# Tuning a minibinder against an ArnR1-like winged helix protein

The target is an ArnR1-like winged helix-turn-helix domain-containing protein from Archaeoglobi.

Target sequence: MRRTAKKCEGKKINNAFEFLIMKEGWLASNPNKVRLLELILKGAIEREEIAKKVRLPRPTIDSLMNELISDGFVKLNGNVYEITEEGEKALKSLKEDVGGKRK

Starting binder sequence: SPALRRALERRFEALERRERRVARRLERRGDNAALFLDYVFRKGRREIRKSDDDEEVEYLIDKLEEVAEKFEAQV

Predicted structure:
Amino acid sequence: MRRTAKKCEGKKINNAFEFLIMKEGWLASNPNKVRLLELILKGAIEREEIAKKVRLPRPTIDSLMNELISDGFVKLNGNVYEITEEGEKALKSLKEDVGGKRK
Amino acid sequence: SPALRRALERRFEALERRERRVARRLERRGDNAALFLDYVFRKGRREIRKSDDDEEVEYLIDKLEEVAEKFEAQV
Repeated sequence: MRRTAKKCEGKKINNAFEFLIMKEGWLASNPNKVRLLELILKGAIEREEIAKKVRLPRPTIDSLMNELISDGFVKLNGNVYEITEEGEKALKSLKEDVGGKRK
Repeated sequence: SPALRRALERRFEALERRERRVARRLERRGDNAALFLDYVFRKGRREIRKSDDDEEVEYLIDKLEEVAEKFEAQV
């Protein structure tokens, strides 16, 4: 009964591609999300401190941060945003895709 | 099998042409989904070219096709 194991292994790799690459695609399509994620990469930061460091309206910051949390790139620990391992990998992946086309 | 791989490659080439048409329509509307679609296809092509498993390649092509079809229906 090993059909499932072989199929599952292929599907696990492709599922990770599907979930991670799709979320990375949405990240890549939104420069403000990338800016916020890069800011948090520099260090965990409180919600109020983010508004002092970026020129975005608070509702926009809150919406983008909620999306980053929902996608698993950021976590909220108390009142402090922290980047996740997945978020760090996503930024690295975007940077390595420098050959990606500027319009 | 070499014949299967060649057929999958032809299918993917046709899919890439379809994706470029959809992305152009999205760009004309100013829709950033074009950036998303292009990113996903660029990464998908990289994974397809790295793979020596025809079943994995077929799975990747199926998933990329699903993505392109969703956006094509919107334009």

All structures here, and every judgement of stronger, weaker or unchanged binding, are computed rather than measured.

## Trial 1: Leu35Asn

What's the verdict on Leu35Asn in the binder?

Prediction: Unfavourable, with weaker binding.

Leu35, on the binder's helix 2, rests against target Ser29. With asparagine there, the binder cannot be placed reliably on the target. A polar amide probably replaces leucine's nonpolar surface poorly. The parent sequence, meaning the best design so far, remains the starting one.

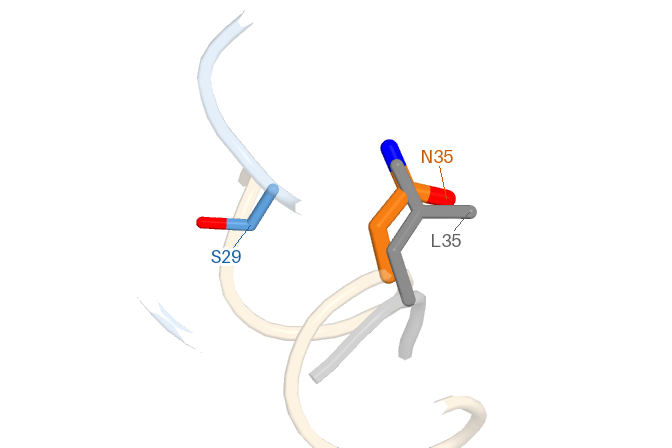
Leu35Asn beside target Ser29, with the old side chain gray, the new one orange and the target blue. Throughout, dashed lines are the polar contacts of just the one model drawn; the text goes by what most predictions agree on, which may be fewer bonds.

## Trial 2: Glu65Arg

Does Glu65Arg enhance binding to the target?

Prediction: No, binding is essentially unaltered.

Neither side chain at this helix 3 position keeps contact with the target, which may be why reversing the charge is tolerated. Elsewhere, binder Tyr39 gains a hydrogen bond to target Ser93, while binder Lys43 stops packing against target Asp97. The substitution is not kept.

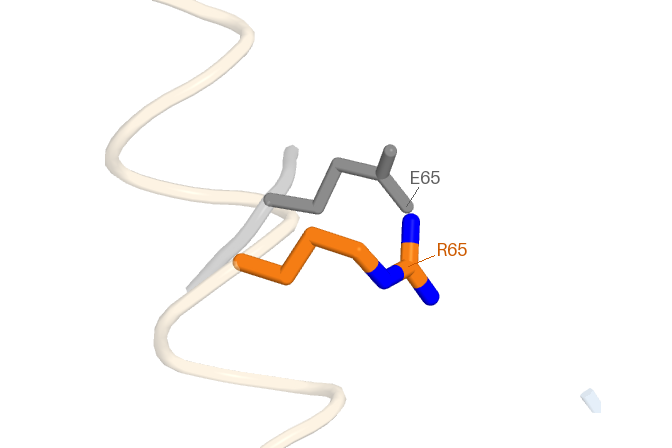
Glu65Arg, with no target residue close enough to draw.

## Trial 3: Arg46Lys and Val67Ile

Is it true that Arg46Lys with Val67Ile binds more poorly than the parent sequence?

Prediction: No, it binds more strongly.

On helix 2, Lys46 grazes target Glu96, whereas arginine has no lasting contact. On helix 3, Ile67 lies against target Met22 as valine does, and its extra carbon may fit that nonpolar neighbour better. Binder Asn32 also gains packing against target Ser29, and binder Tyr39 a hydrogen bond to target Ser93. Neither substitution can be credited alone, and both enter the parent sequence.

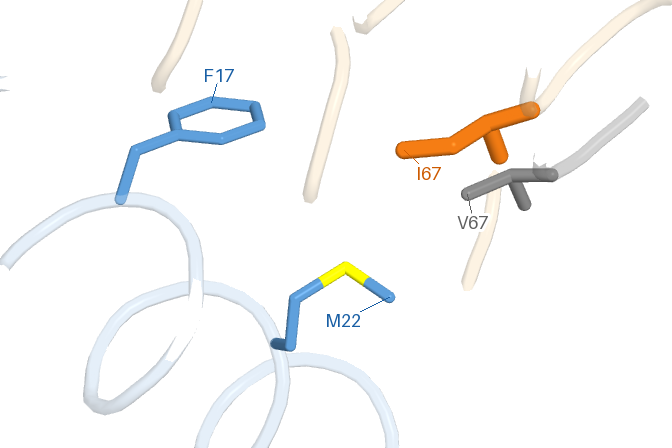
Val67Ile with target Phe17 and Met22.

## Trial 4: Leu35Phe and Glu56Val

What do Leu35Phe and Glu56Val do to the binder's affinity?

Prediction: They lower it.

The larger Phe35 reaches target Ala28 as well as Ser29. On helix 3, however, Val56 gives up glutamate's packing against target Ile13 and only brushes Gly10. Binder Tyr39 also loses its hydrogen bond to target Ser93. Either substitution could be responsible, and both are dropped.

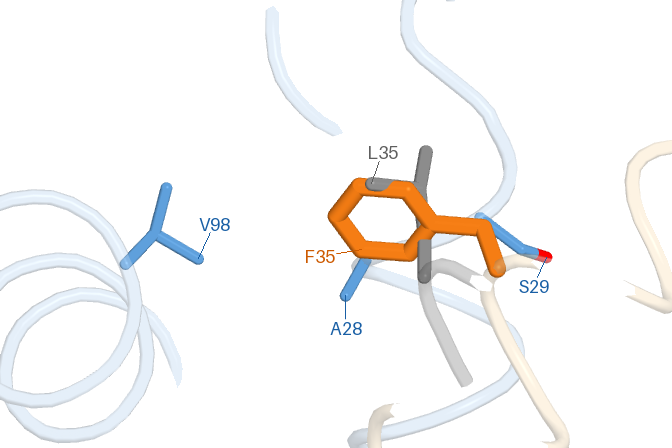
Leu35Phe with target Ala28, Ser29 and Val98.

## Trial 5: Lys43Asn and Ile67Phe

What's the verdict on Lys43Asn with Ile67Phe?

Prediction: Strongly unfavourable, with much weaker binding.

Lys43, on helix 2, meets three target residues: it lies against Ile21, hydrogen-bonds to Ser93 and forms a salt bridge with Glu96. Asparagine is uncharged and probably too short for these roles, while phenylalanine at 67 may crowd target Met22. The variant yields no dependable model of the complex to check either idea. The parent sequence stands.

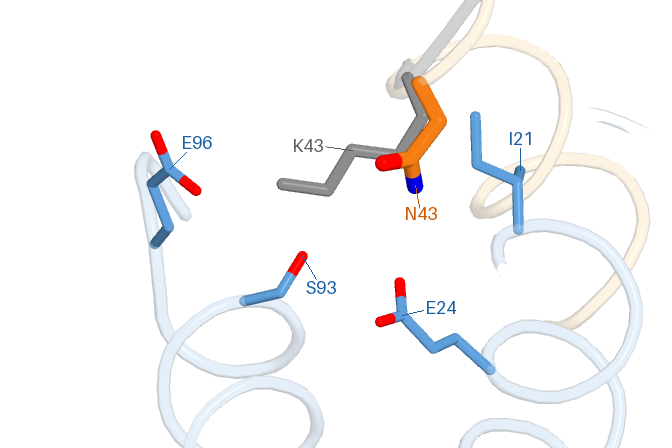
Lys43Asn, laid onto the parent's pose, with target Ile21, Glu24, Ser93 and Glu96.

## Trial 6: Tyr59Gly and Phe71Leu

Does the variant with Tyr59Gly and Phe71Leu enhance binding?

Prediction: No, it reduces binding.

Helix 3 loses two aromatic rings. Tyr59 packs against target Asn14 and hydrogen-bonds to Glu18, whereas glycine hardly reaches Asn14. Phe71 leans on target Trp26, a contact leucine does not sustain. The binder shifts, and its Asn32 loses packing against target Ser29. Either ring, or both, may matter, and the parent sequence retains them.

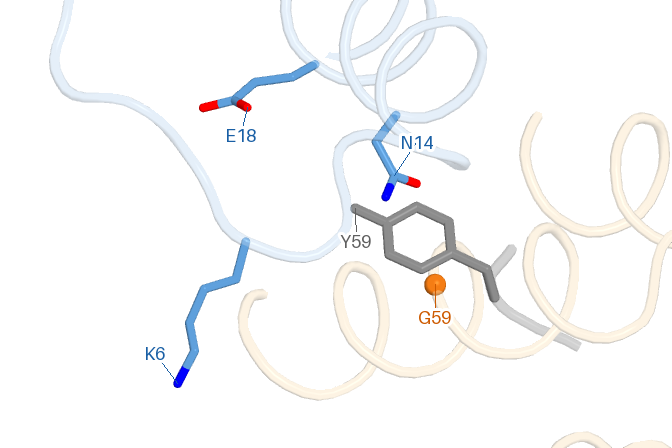
Tyr59Gly with target Lys6, Asn14 and Glu18.

## Trial 7: Gly44Met and Lys63Arg

A colleague expects Gly44Met with Lys63Arg to bind more poorly than the parent sequence. Does it?

Prediction: No, it binds more strongly.

Gly44, on helix 2, only skims target Phe17. Methionine reaches target Glu18 and Ile21, plausibly filling unused space. On helix 3, Arg63 keeps lysine's salt bridge to target Glu18, though here without the accompanying packing.

The binder shifts: its Glu47 gains contact with target Phe17, while its Tyr59 and Leu64 stop packing against target Asn14 and Phe17, respectively. The gain belongs to the pair, and both substitutions carry forward.

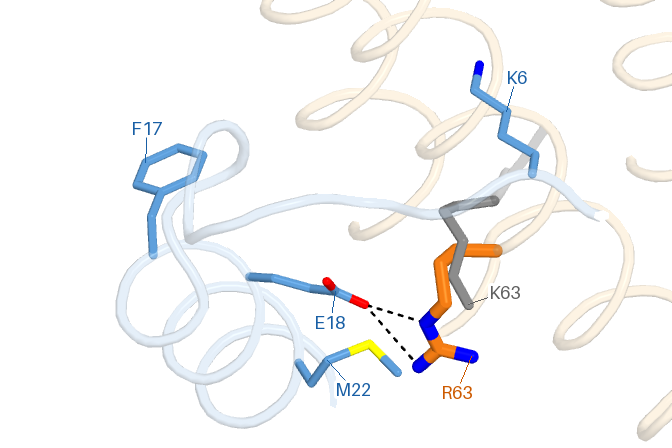
Lys63Arg with target Lys6, Phe17, Glu18 and Met22.

## Trial 8: Tyr39Ser and Glu58Asp

What happens to affinity with Tyr39Ser and Glu58Asp?

Prediction: It falls sharply.

Tyr39, on helix 2, spreads across target Glu24, Gly25, Ala28 and Leu94, and hydrogen-bonds to Glu24 and Ser93. Serine has a hydroxyl but lacks the ring's surface and reach, and the variant finds no convincing placement. Glu58, on helix 3, has no lasting target contact, so losing tyrosine is the likelier cause, although it is not isolated. Neither substitution is kept.

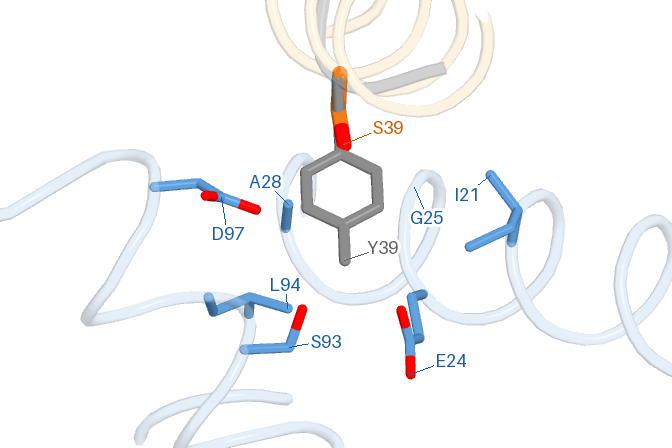
Tyr39Ser, laid onto the parent's pose, with target residues including Glu24, Gly25, Ala28, Ser93 and Leu94.

## Trial 9: Leu64Phe

What's the verdict on Leu64Phe?

Prediction: Neutral. Binding is about the same.

Leu64, on helix 3, no longer holds a target contact, and phenylalanine just grazes target Met22. So light a touch apparently adds little, despite the larger nonpolar surface. Leucine stays.

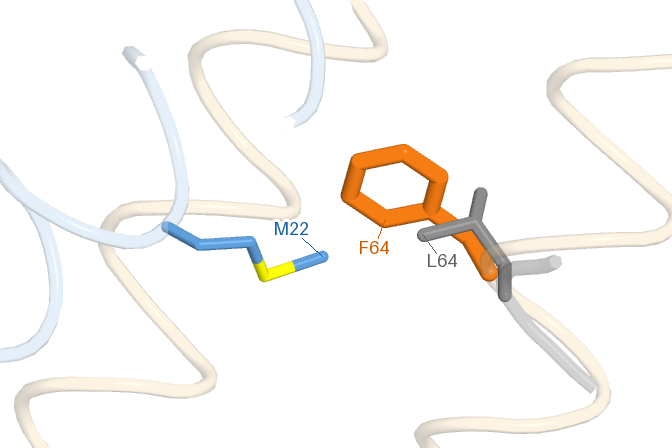
Leu64Phe with target Met22.

## Trial 10: Arg63Gly

Does Arg63Gly enhance binding?

Prediction: No, it greatly reduces binding.

Glycine removes the salt bridge to target Glu18 and offers no contact in return. Binder Arg42 also loses its packing against target Asp97. This single substitution suggests that the charge pair matters, though glycine's flexibility may also weaken helix 3. Arg63 stays.

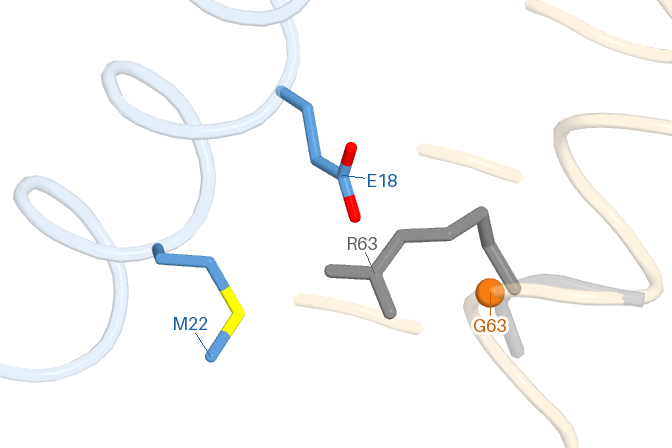
Arg63Gly with target Glu18 and Met22.

## Trial 11: Glu16Asp

Is it true that the Glu16Asp variant binds more poorly than the parent sequence?

Prediction: No, it binds more strongly.

The substitution shortens an acidic side chain on helix 1, and neither version keeps contact with the target. The binder's placement shifts, but the contacts do not explain the gain. Asp16 joins the parent sequence.

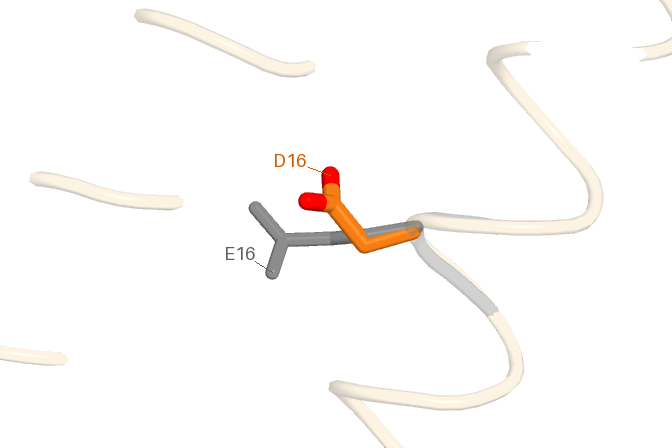
Glu16Asp, with the old binder laid onto the new pose and no target residue near enough to draw.

## Trial 12: Leu35Phe and Lys50Tyr

What do Leu35Phe and Lys50Tyr do to affinity?

Prediction: They lower it.

Phe35 meets target Ser29 as leucine does, while Tyr50, on helix 2, loses lysine's faint contact with target Lys12. The decline comes despite a new salt bridge from binder Asp53 to target Lys11 and new packing of binder Tyr59 against target Ile13 and Glu18, so contacts explain it poorly. Phe35 now appears in two unfavourable pairs, which makes it suspect without isolating its effect. Both substitutions are dropped.

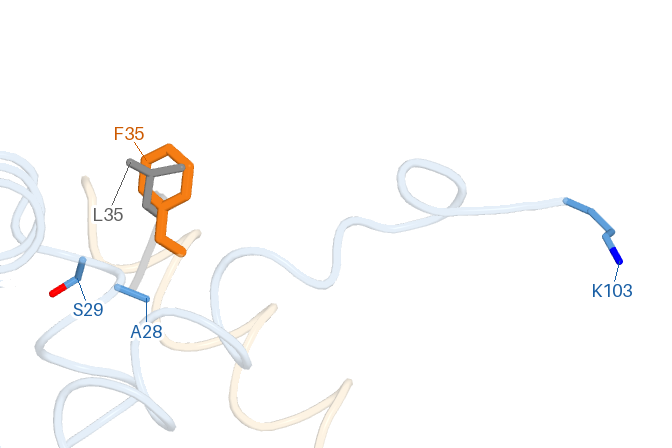
Leu35Phe with target Ala28, Ser29 and Lys103.

## Trial 13: Arg29Gln and Ile61Val

What's the verdict on Arg29Gln with Ile61Val?

Prediction: Neutral, with comparable binding.

Binder positions 29, on helix 1, and 61, on helix 3, make no lasting target contact before or after. Binder Arg42 trades its packing against target Asp97 for hydrogen bonds to the target backbone at Leu94 and Glu96, apparently an even exchange. The parent sequence is unchanged.

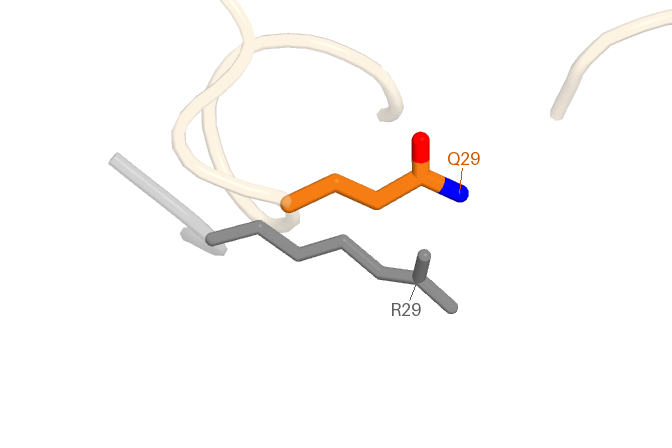
Arg29Gln, with no target residue within drawing range.

## Trial 14: Asn32Ser and Arg42Asn

Do Asn32Ser and Arg42Asn together enhance binding?

Prediction: No, they reduce binding.

Both sit on helix 2. Ser32 preserves asparagine's packing against target Ser29 and its hydrogen bond to that residue's backbone. The short, neutral Asn42 loses both the packing and the salt bridge that arginine makes with target Asp97. That points toward position 42, though the pair cannot prove it. Neither is kept.

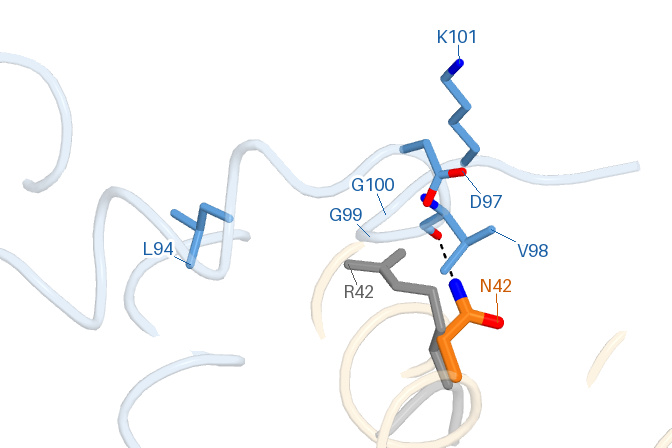
Arg42Asn with target residues including Leu94, Asp97 and Val98.

## Trial 15: Met44Gly

A colleague expects Met44Gly to bind more poorly than the parent sequence. Does it?

Prediction: Yes, far more poorly.

Restoring glycine removes the packing against target Glu18 and Ile21. The binder shifts, its Val40 leaving target Ile21 and Met22 and its Glu47 leaving target Phe17, although its Tyr59 regains target Asn14. This reversal isolates the value of Met44, which probably both fills space and keeps its neighbours seated. Methionine stays.

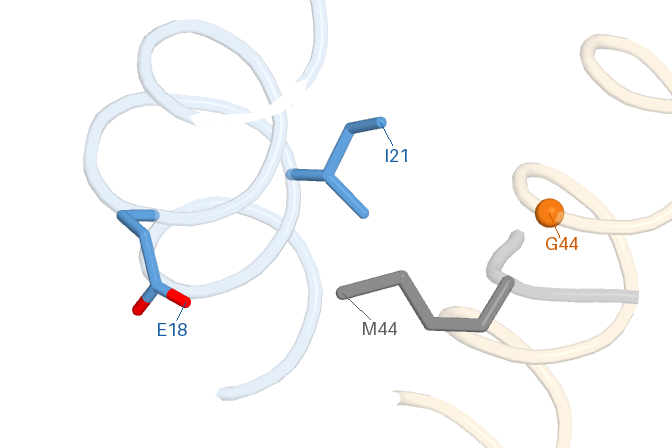
Met44Gly with target Glu18 and Ile21.

## Trial 16: Tyr39Phe and Glu56Phe

What do Tyr39Phe and Glu56Phe do to affinity?

Prediction: They lower it.

Phe39 keeps the ring's packing but, lacking a hydroxyl, loses the hydrogen bonds to target Glu24 and Ser93. Position 56 now lies against target Asn14 instead of Ile13. As the binder shifts, its Leu60 also leaves target Ile13, and its Tyr59 gains a hydrogen bond to target Asn15. Either the missing hydroxyl or the lost packing could account for the decline. Neither substitution is kept.

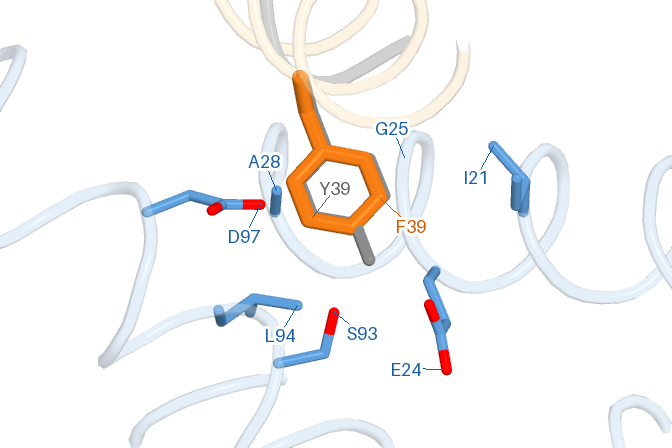
Tyr39Phe with target residues including Glu24, Gly25, Ala28, Ser93 and Leu94.

## The resulting design

The best design comes from trial 11 and carries Glu16Asp, Gly44Met, Arg46Lys, Lys63Arg and Val67Ile. Its predicted binding is far better than the starting design's, and its interface is modelled with confidence.

Final binder sequence: SPALRRALERRFEALDRRERRVARRLERRGDNAALFLDYVFRKMRKEIRKSDDDEEVEYLIDRLEEIAEKFEAQV

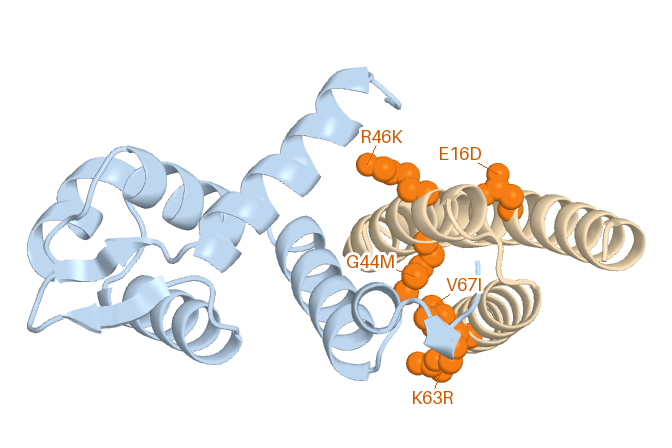
The final complex, with the target pale blue, the binder pale orange and side chains that differ from the start as orange spheres.

## What this target wants from a binder

The predictions favour a largely nonpolar face on binder helices 2 and 3. Tyr39 offers a ring over target Gly25 and Ala28 and a hydroxyl for Glu24 and Ser93. Binder Met44 supplies a long, flexible side chain against target Glu18 and Ile21. Binder Phe36 and Phe71 meet target Trp26, binder Val40 and Ile67 cover target Met22, and binder Glu56 and Leu60 lie against target Ile13.

They also favour long, positively charged binder side chains: Arg63 for target Glu18, Arg42 for target Asp97, and Lys43 beside target Ile21 and Ser93. Single substitutions support Met44 and Arg63, though only over glycine; the evidence for positions 39, 42 and 43 comes from pairs.

The predictions argue against glycine at 44 or 63, asparagine in place of Leu35 and, less certainly, phenylalanine at 35 or 67, nonpolar replacements for Glu56, and smaller side chains at 39, 42, 43, 59 or 71.